Biochemist: We start with a helical minibinder against a sensor histidine kinase from Streptosporangium canum, possibly just one domain of it.

Target: MSLAGEAESARSVLAAAGIEVELALAHEELPAEVENVLGTVLREAVTNVLTHSSARHCAITTVTEEDTVRLRVCNDGVRSDRGRPGSAGIGNLTTRLAALDGRLGTAREDGWFELTAQAPVTRRPSPLPAG

Starting design: MSLYPQIRFMADLFMEIFEQADSEEEKEKVKKLLEKAYKKFKAMIPEDDPELKEFLREIFHELREYMKEDIEEKEKEKKKQ

A model of the two together, with the target as the first chain:
């Protein structure tokens, strides 16, 4: 199960919802753990677009730059007066990305929401939490 | 490259968005979206691949039943309360 295949499937569902989708995938091959976490991030981001926004446009992009892969999911139709549902899911993904020396961030600007997830594509040992 | 994994990803996505729907109106929107998605995935399948067509039909049947059972269970629980 590849991130690219998941992004194509997500595009199909978003298009069925009447959302215009830009898909721009420019990442290199990923370690399985990184690819799995980014796939989960993609699923959560798309779920939020479909259930908690009035999006008419969505962009899904990936890029690998200097041994770091970045996934971006952006959508319009975001209201400033509502909290975003799914905060617990995003928190769990932040922790999983941090275990891979990555990070997850969100931003809102001009009626758009952006979720960005990134991780190194060359695996580095991370300290595990001491019990 | 096979459409089987893409159909499975779509199925998992629909289960997630249905579970996150907070109202009956939102759940009905998910059901309508499911039918639109069925048409799009069906159009992706080559005419000479009846096994993949049947797999798609089976997956969407299971999704429809999942969404039907969940609604019925919640209605029964409200009635008991």
């Amino acid at each position: 199960m590849s991130l690219a295949g998941e992004a194509e499937s997500a595009r199909s569902v978003l298009a069925a919802a009447g959302i215009e989708v830009e898909l721009a995938l420019a990442h290199e091959e990923l370690p399985a753990e990184v690819e799995n976490v980014l796939g989960t991030v993609l699923r959560e981001a798309v779920t939020n677009v479909l259930t908690h926004s009035s999006a008419r446009h969505c962009a899904i992009t990936t890029v690998t730059e200097e041994d770091t892969v970045r996934l971006r999911v952006c959508n319009d139709g975001v209201r400033s007066d509502r909290g975003r549902p799914g905060s617990a899911g995003i928190g769990n993904l932040t922790t999983r990305l941090a275990a891979l020396d990555g990070r997850l961030g969100t931003a809102r600007e001009d009626g758009w929401f952006e979720l960005t997830a990134q991780a190194p594509v060359t695996r580095r040992p991370s300290p595990l939490p001491a019990g | 490259m096979s459409l089987y994994p893409q159909i499975r990803f779509m199925a998992d996505l629909f289960m997630e968005i249905f579970e996150q729907a907070d109202s009956e109106e939102e759940k009905e929107k998910v059901k309508k979206l499911l039918e639109k998605a069925y048409k799009k995935f069906k159009a992706m399948i080559p005419e000479d691949d009846p096994e993949l067509k049947e797999f798609l039909r089976e997956i969407f049947h299971e999704l429809r039943e999942y969404m039907k059972e969940d609604i019925e269970e919640k209605e029964k629980e409200k009635k008991k309360q």

How does the binder sit?

Structural biologist: Its first helix lays F9, M10, L13, F14 and I17 across a helical target surface that includes A10, V13, R43, V46, T47 and L50. From its second helix, L33, K36 and K40 gather around target A16. All structures and binding effects here are computed rather than measured, so they may be mistaken.

Biochemist: Is it true that I17A would leave binding unaffected?

Structural biologist: No, predicted binding rises sharply. In the first helix, I17 rests against target T47, L50 and T51, whereas alanine makes a backbone hydrogen bond to T51. Binder F14 also reaches target L50, and binder Q6 and E26 gain hydrogen bonds to target S12 and H52, respectively. The smaller side chain probably lets the helices settle closer. This becomes the parent, the design that the next round builds on and is compared with.

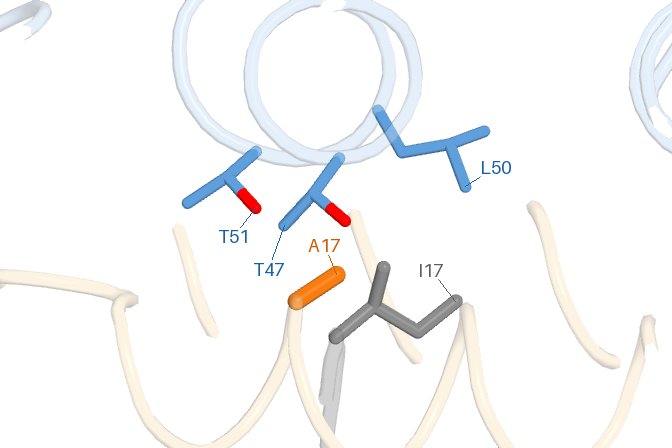
I17A beside target T47, L50 and T51, with the old side chain gray, the new one orange and target residues blue. Dashes in these pictures mark polar contacts in a single prediction; the text follows the consensus of the predictions, so the two can differ.

Biochemist: What does E16Y/F41L do to binding?

Structural biologist: It greatly weakens predicted binding. In the first helix, E16 hydrogen-bonds to target T47; tyrosine lies against T47 and bonds to target E44 instead. In the second, F41 covers target V13 and A16, but leucine only grazes A16. Binder Q6 also loses its hydrogen bond. Reduced hydrophobic cover is a plausible cost, though neither substitution can be blamed alone.

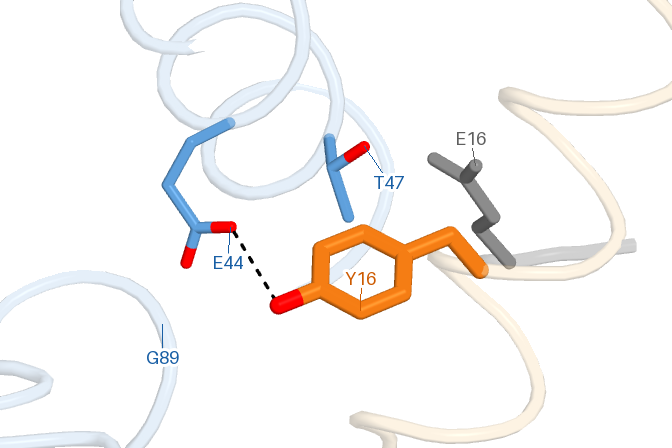
E16Y with target E44, T47 and G89.

Biochemist: Is V30I a neutral change?

Structural biologist: No, it's predicted to be detrimental. V30, in the second helix, skims target L50 and T51. Isoleucine presses on T51, while binder F14 loses contact with L50. Extra bulk here may prop the surfaces apart, so valine stays.

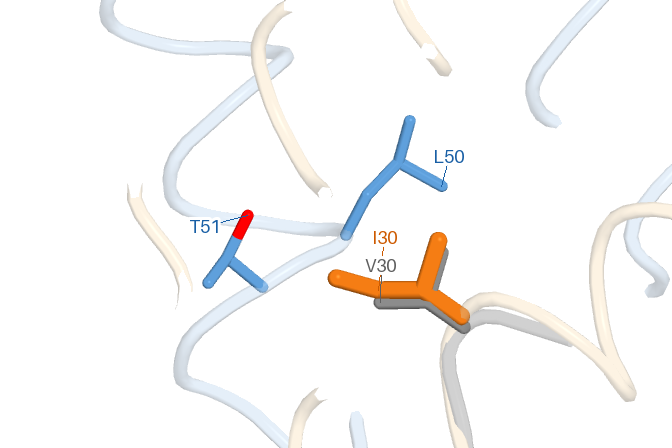
V30I with target L50 and T51.

Biochemist: Would D22Q leave binding unaffected?

Structural biologist: Yes, essentially, according to the prediction. This loop aspartate brushes target H52, and glutamine finds no lasting partner. Binder E16 loses its bond to target T47, and binder K29 trades a hydrogen bond to the target's T51 backbone for one to S54. The parent is unchanged.

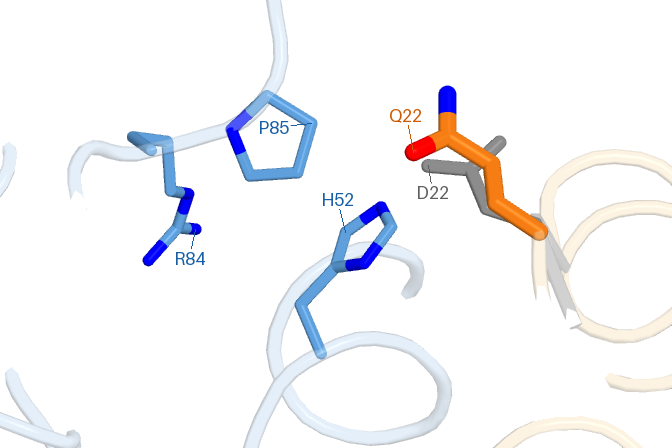
D22Q with target H52, R84 and P85.

Biochemist: What does Q6V do?

Structural biologist: It strengthens predicted binding. Q6, early in the first helix, hydrogen-bonds to target S12, while valine only lightly touches S9, S12 and V13. The contacts don't readily explain the gain, although an exposed hydrogen bond is often worth little because water competes for it. Q6V joins I17A in the parent.

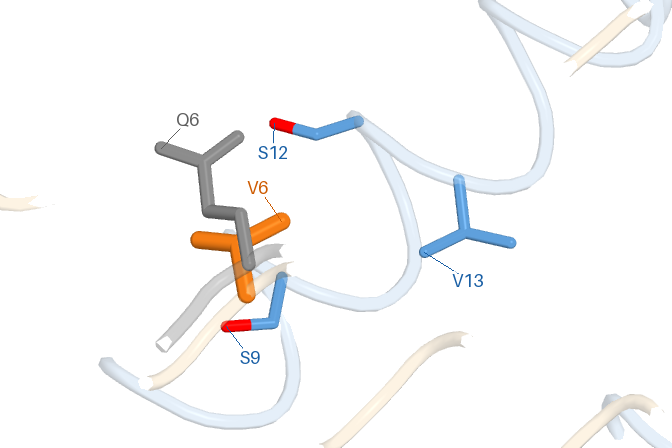
Q6V with target S9, S12 and V13.

Biochemist: Is E16D neutral as far as binding goes?

Structural biologist: Yes, it's computed to be neutral. In this parent, E16 lies against target T47, near the like charge of target E44. The shorter aspartate hardly reaches T47, so less repulsion may offset less packing. Glutamate stays.

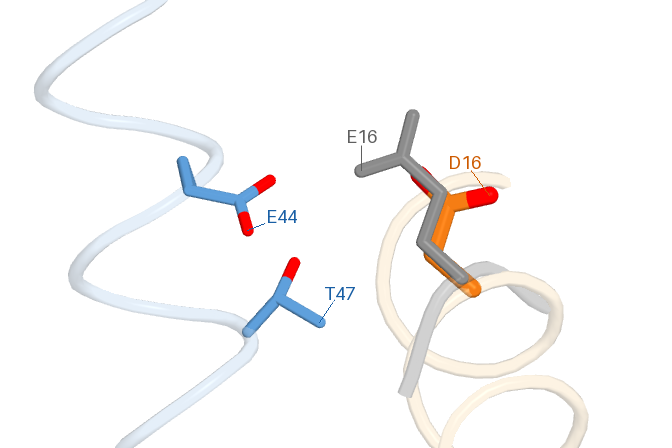
E16D with target E44 and T47.

Biochemist: Is it true that K40I would leave binding as it is?

Structural biologist: No, binding is expected to drop. Both side chains rest on target A16 from the second helix, so the contacts offer no explanation. Lysine may suit this spot because its stem can pack while its charged tip stays in water. It is retained.

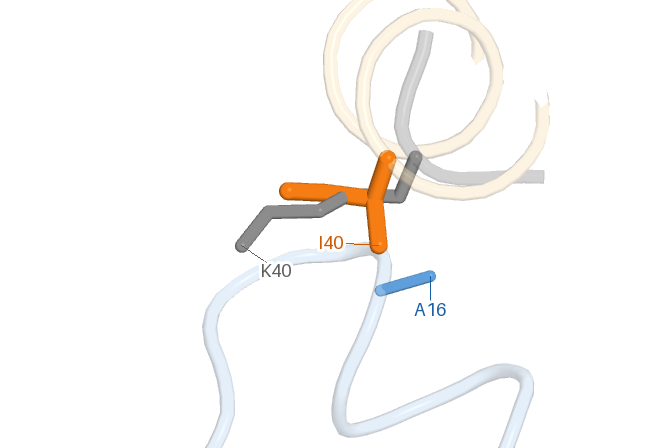
K40I with target A16.

Biochemist: How does E25Y affect binding?

Structural biologist: Predicted binding holds steady. E25, near the start of the second helix, has no persistent target contact here, and tyrosine merely grazes target S54. The ring presumably buries too little surface to matter, and it isn't kept.

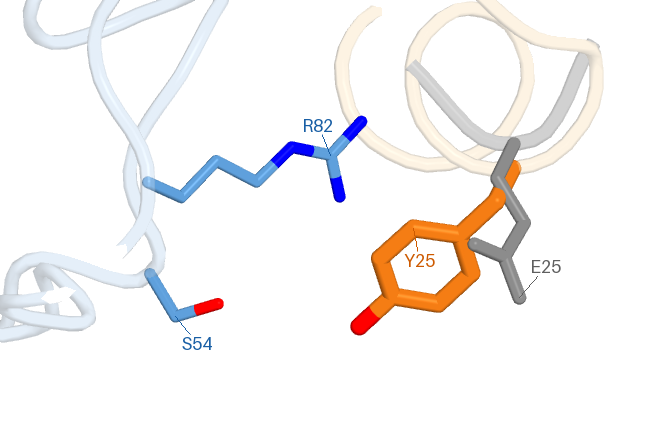
E25Y with target S54 and R82.

Biochemist: Is P5I/A37R a neutral change?

Structural biologist: No, it's predicted to be severely detrimental. In the parent, first-helix P5 brushes target M1, and second-helix A37 sits against target A16. The variant can't be placed reliably on the target, so its contacts are unknown. Arginine may be too large for the alanine's space, but this round doesn't separate the two substitutions.

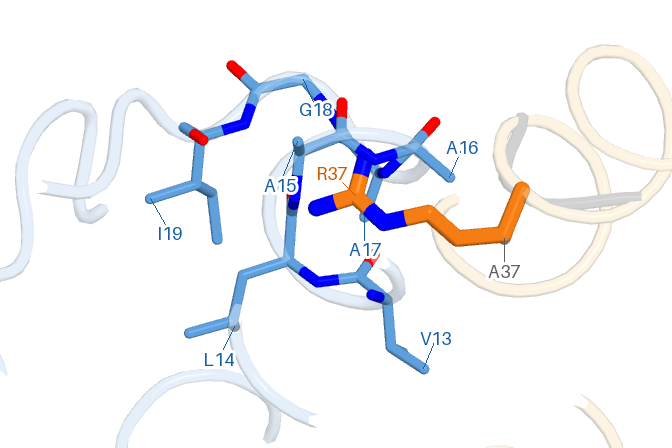
A37R laid onto the parent's pose, beside target residues V13 through I19.

Biochemist: Would L13M leave binding unaffected?

Structural biologist: Yes, modelled binding is about the same. From the middle of the first helix, L13 contacts target V13, R43 and V46. Methionine keeps the latter two, and binder F9 picks up V13, perhaps compensating. Binder E16 and Q20 disengage from target E44, removing a repulsion and a hydrogen bond. Leucine stays.

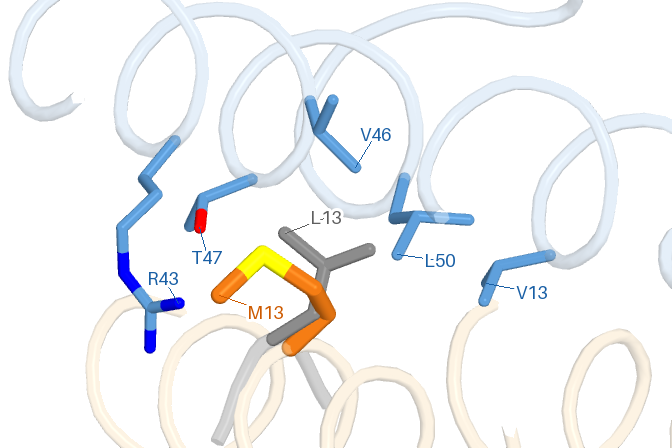
L13M with target V13, R43, V46, T47 and L50.

Biochemist: What does E24L/K32R do to binding?

Structural biologist: It strengthens predicted binding. Neither second-helix position holds a target contact before or after. Elsewhere, binder F14 gains packing on target V13, binder A17 meets target L50, and binder E25 forms a salt bridge with target R79, while binder E26 stops packing against target H52. The effect looks indirect, perhaps through how the helix sits, and can't be assigned to either substitution. Both enter the parent.

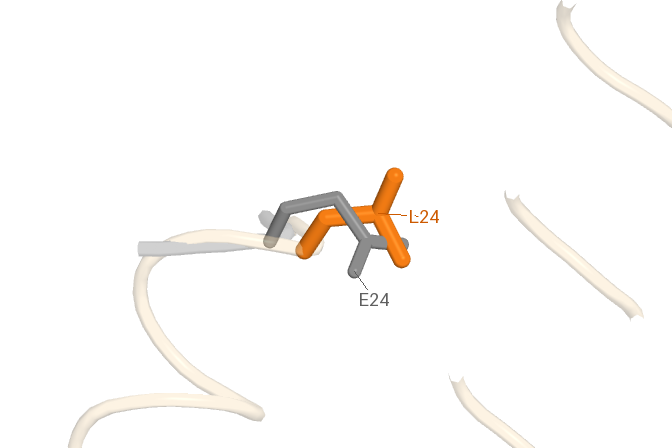
E24L, with no target residue near enough to draw.

Biochemist: Is P5A neutral?

Structural biologist: Yes, neutral in the prediction. Neither residue keeps a hold on the target in this background. Binder A37 gains a backbone-to-backbone hydrogen bond with target A16, and the salt bridge to target R79 disappears. Proline is retained.

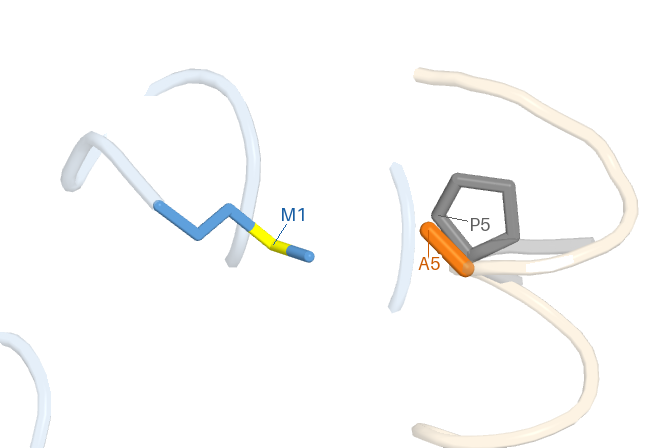
P5A with target M1.

Biochemist: Is it true that F14L/K29R would make no difference?

Structural biologist: No, predicted binding falls steeply. F14 spans target V13 and L50, whereas leucine scarcely reaches V13. Second-helix K29 hydrogen-bonds to the target backbone at T51 and S53, and arginine keeps only the T51 bond. The bridge to target R79 goes too, as does packing by binder K36 and A37. Both substitutions shed contacts, so either could be responsible.

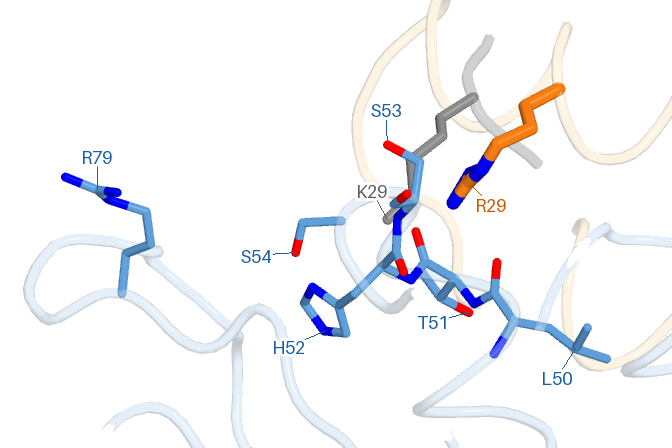
K29R with target L50 through S54, and R79.

Biochemist: What does E62D do?

Structural biologist: Nothing notable; computed binding holds steady. This third-helix position engages the target with neither side chain. The bridge from binder E25 to target R79 is lost again, which suggests it contributes little. The parent stands.

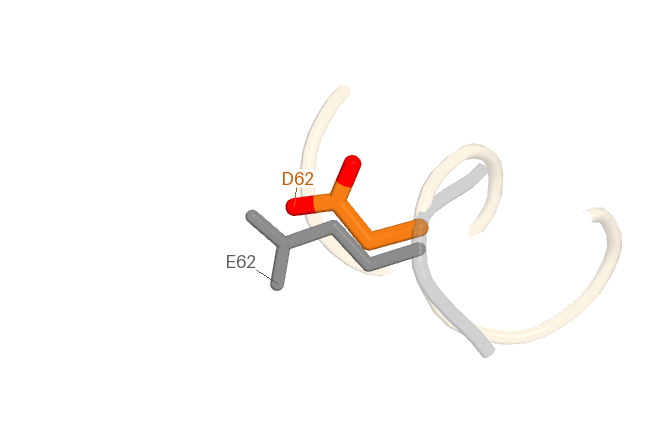
E62D, with no target residue close enough to show.

Biochemist: Is F9G/L13I a neutral change?

Structural biologist: No, it's highly detrimental in the prediction. The F9 ring lies across target E6, S9, A10 and R43, while glycine only skims M1 and S9. Isoleucine keeps the partners of L13 and adds target S9 and A10. Further along the helix, binder F14 leaves target L50, and binder A17 and Q20 lose their hydrogen bonds. Removing the ring may shift the helix, and glycine also tends to destabilize helices, but L13I could share the blame.

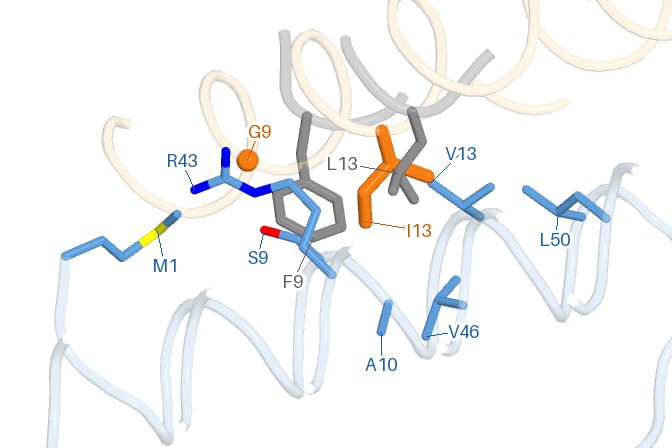
F9G/L13I with target M1, S9, A10, V13, R43, V46 and L50.

Biochemist: Would D12L leave binding unaffected?

Structural biologist: Yes, essentially no change is predicted. D12, in the first helix, has no regular target partner, and leucine just brushes target R43. The bridge to target R79 drops out, and the substitution isn't carried forward.

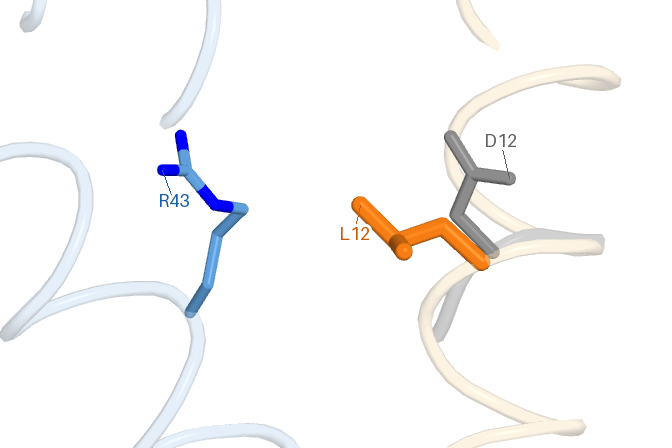
D12L with target R43.

Biochemist: What does F9G/D12N do to binding?

Structural biologist: It greatly weakens predicted binding. Of the ring's contacts, glycine retains only a faint touch on target S9, and asparagine stays off the target as aspartate does. Binder L13 spreads onto target S9 and A10, and binder E16 pairs with target R43, but binder F14, E25 and A37 lose target L50, R79 and A16, respectively. F9G is never tested alone, yet it appears in both this pair and F9G/L13I, making it the likeliest cause.

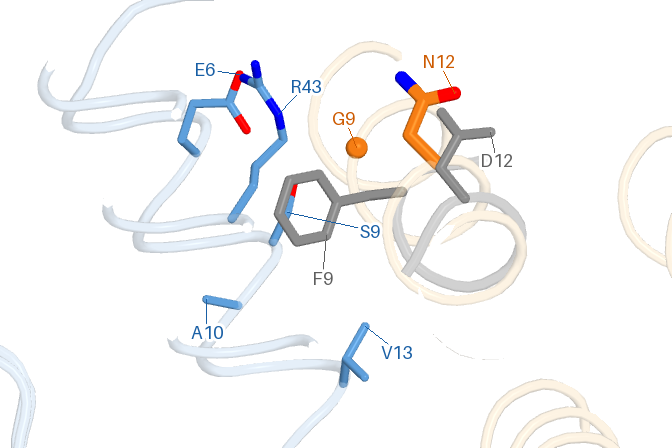
F9G/D12N with target E6, S9, A10, V13 and R43.

Biochemist: Which design comes out best overall?

Structural biologist: The one carrying Q6V/I17A/E24L/K32R. It is predicted to bind far better than the starting design, and its interface is modelled with confidence.

Final design: MSLYPVIRFMADLFMEAFEQADSLEEKEKVKRLLEKAYKKFKAMIPEDDPELKEFLREIFHELREYMKEDIEEKEKEKKKQ

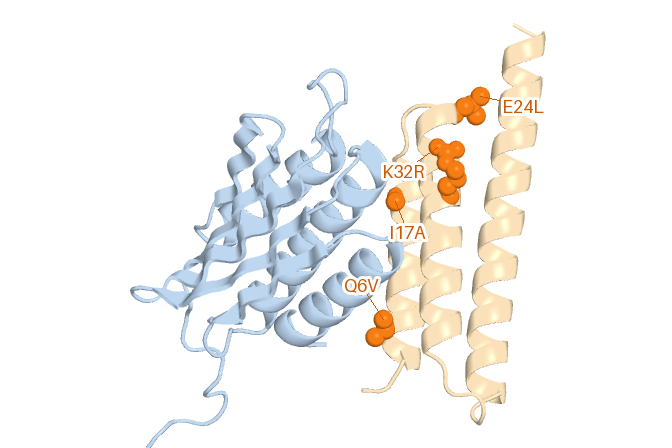
The final complex, with the target pale blue, the binder pale orange and side chains that differ from the start as orange spheres.

Biochemist: So what does this target want from a binder?

Structural biologist: The predictions favor a hydrophobic first-helix face that combines large and small side chains. The clearest preference is for alanine over isoleucine at binder position 17, against target L50 and T51. Paired substitutions suggest keeping aromatic rings at binder 9, over target A10 and R43, and at binder 14, between target V13 and L50. Binder 13 accepts leucine or methionine, and binder 6 does better with valine than glutamine.

On the second helix, they favor valine at 30 and lysine at 40 over isoleucine, and probably a small A37 and an aromatic F41 against target A16. L24 and R32 help as a pair without direct contact. Around this core, binder E16, Q20, E26 and K29 supply hydrogen bonds to target T47, E44, H52 and the T51 and S53 backbone, respectively, though several polar contacts come and go at little predicted cost. The changes to avoid are added bulk facing target T51 and, less certainly, crowding target A16 or trimming the binder's interface phenylalanines.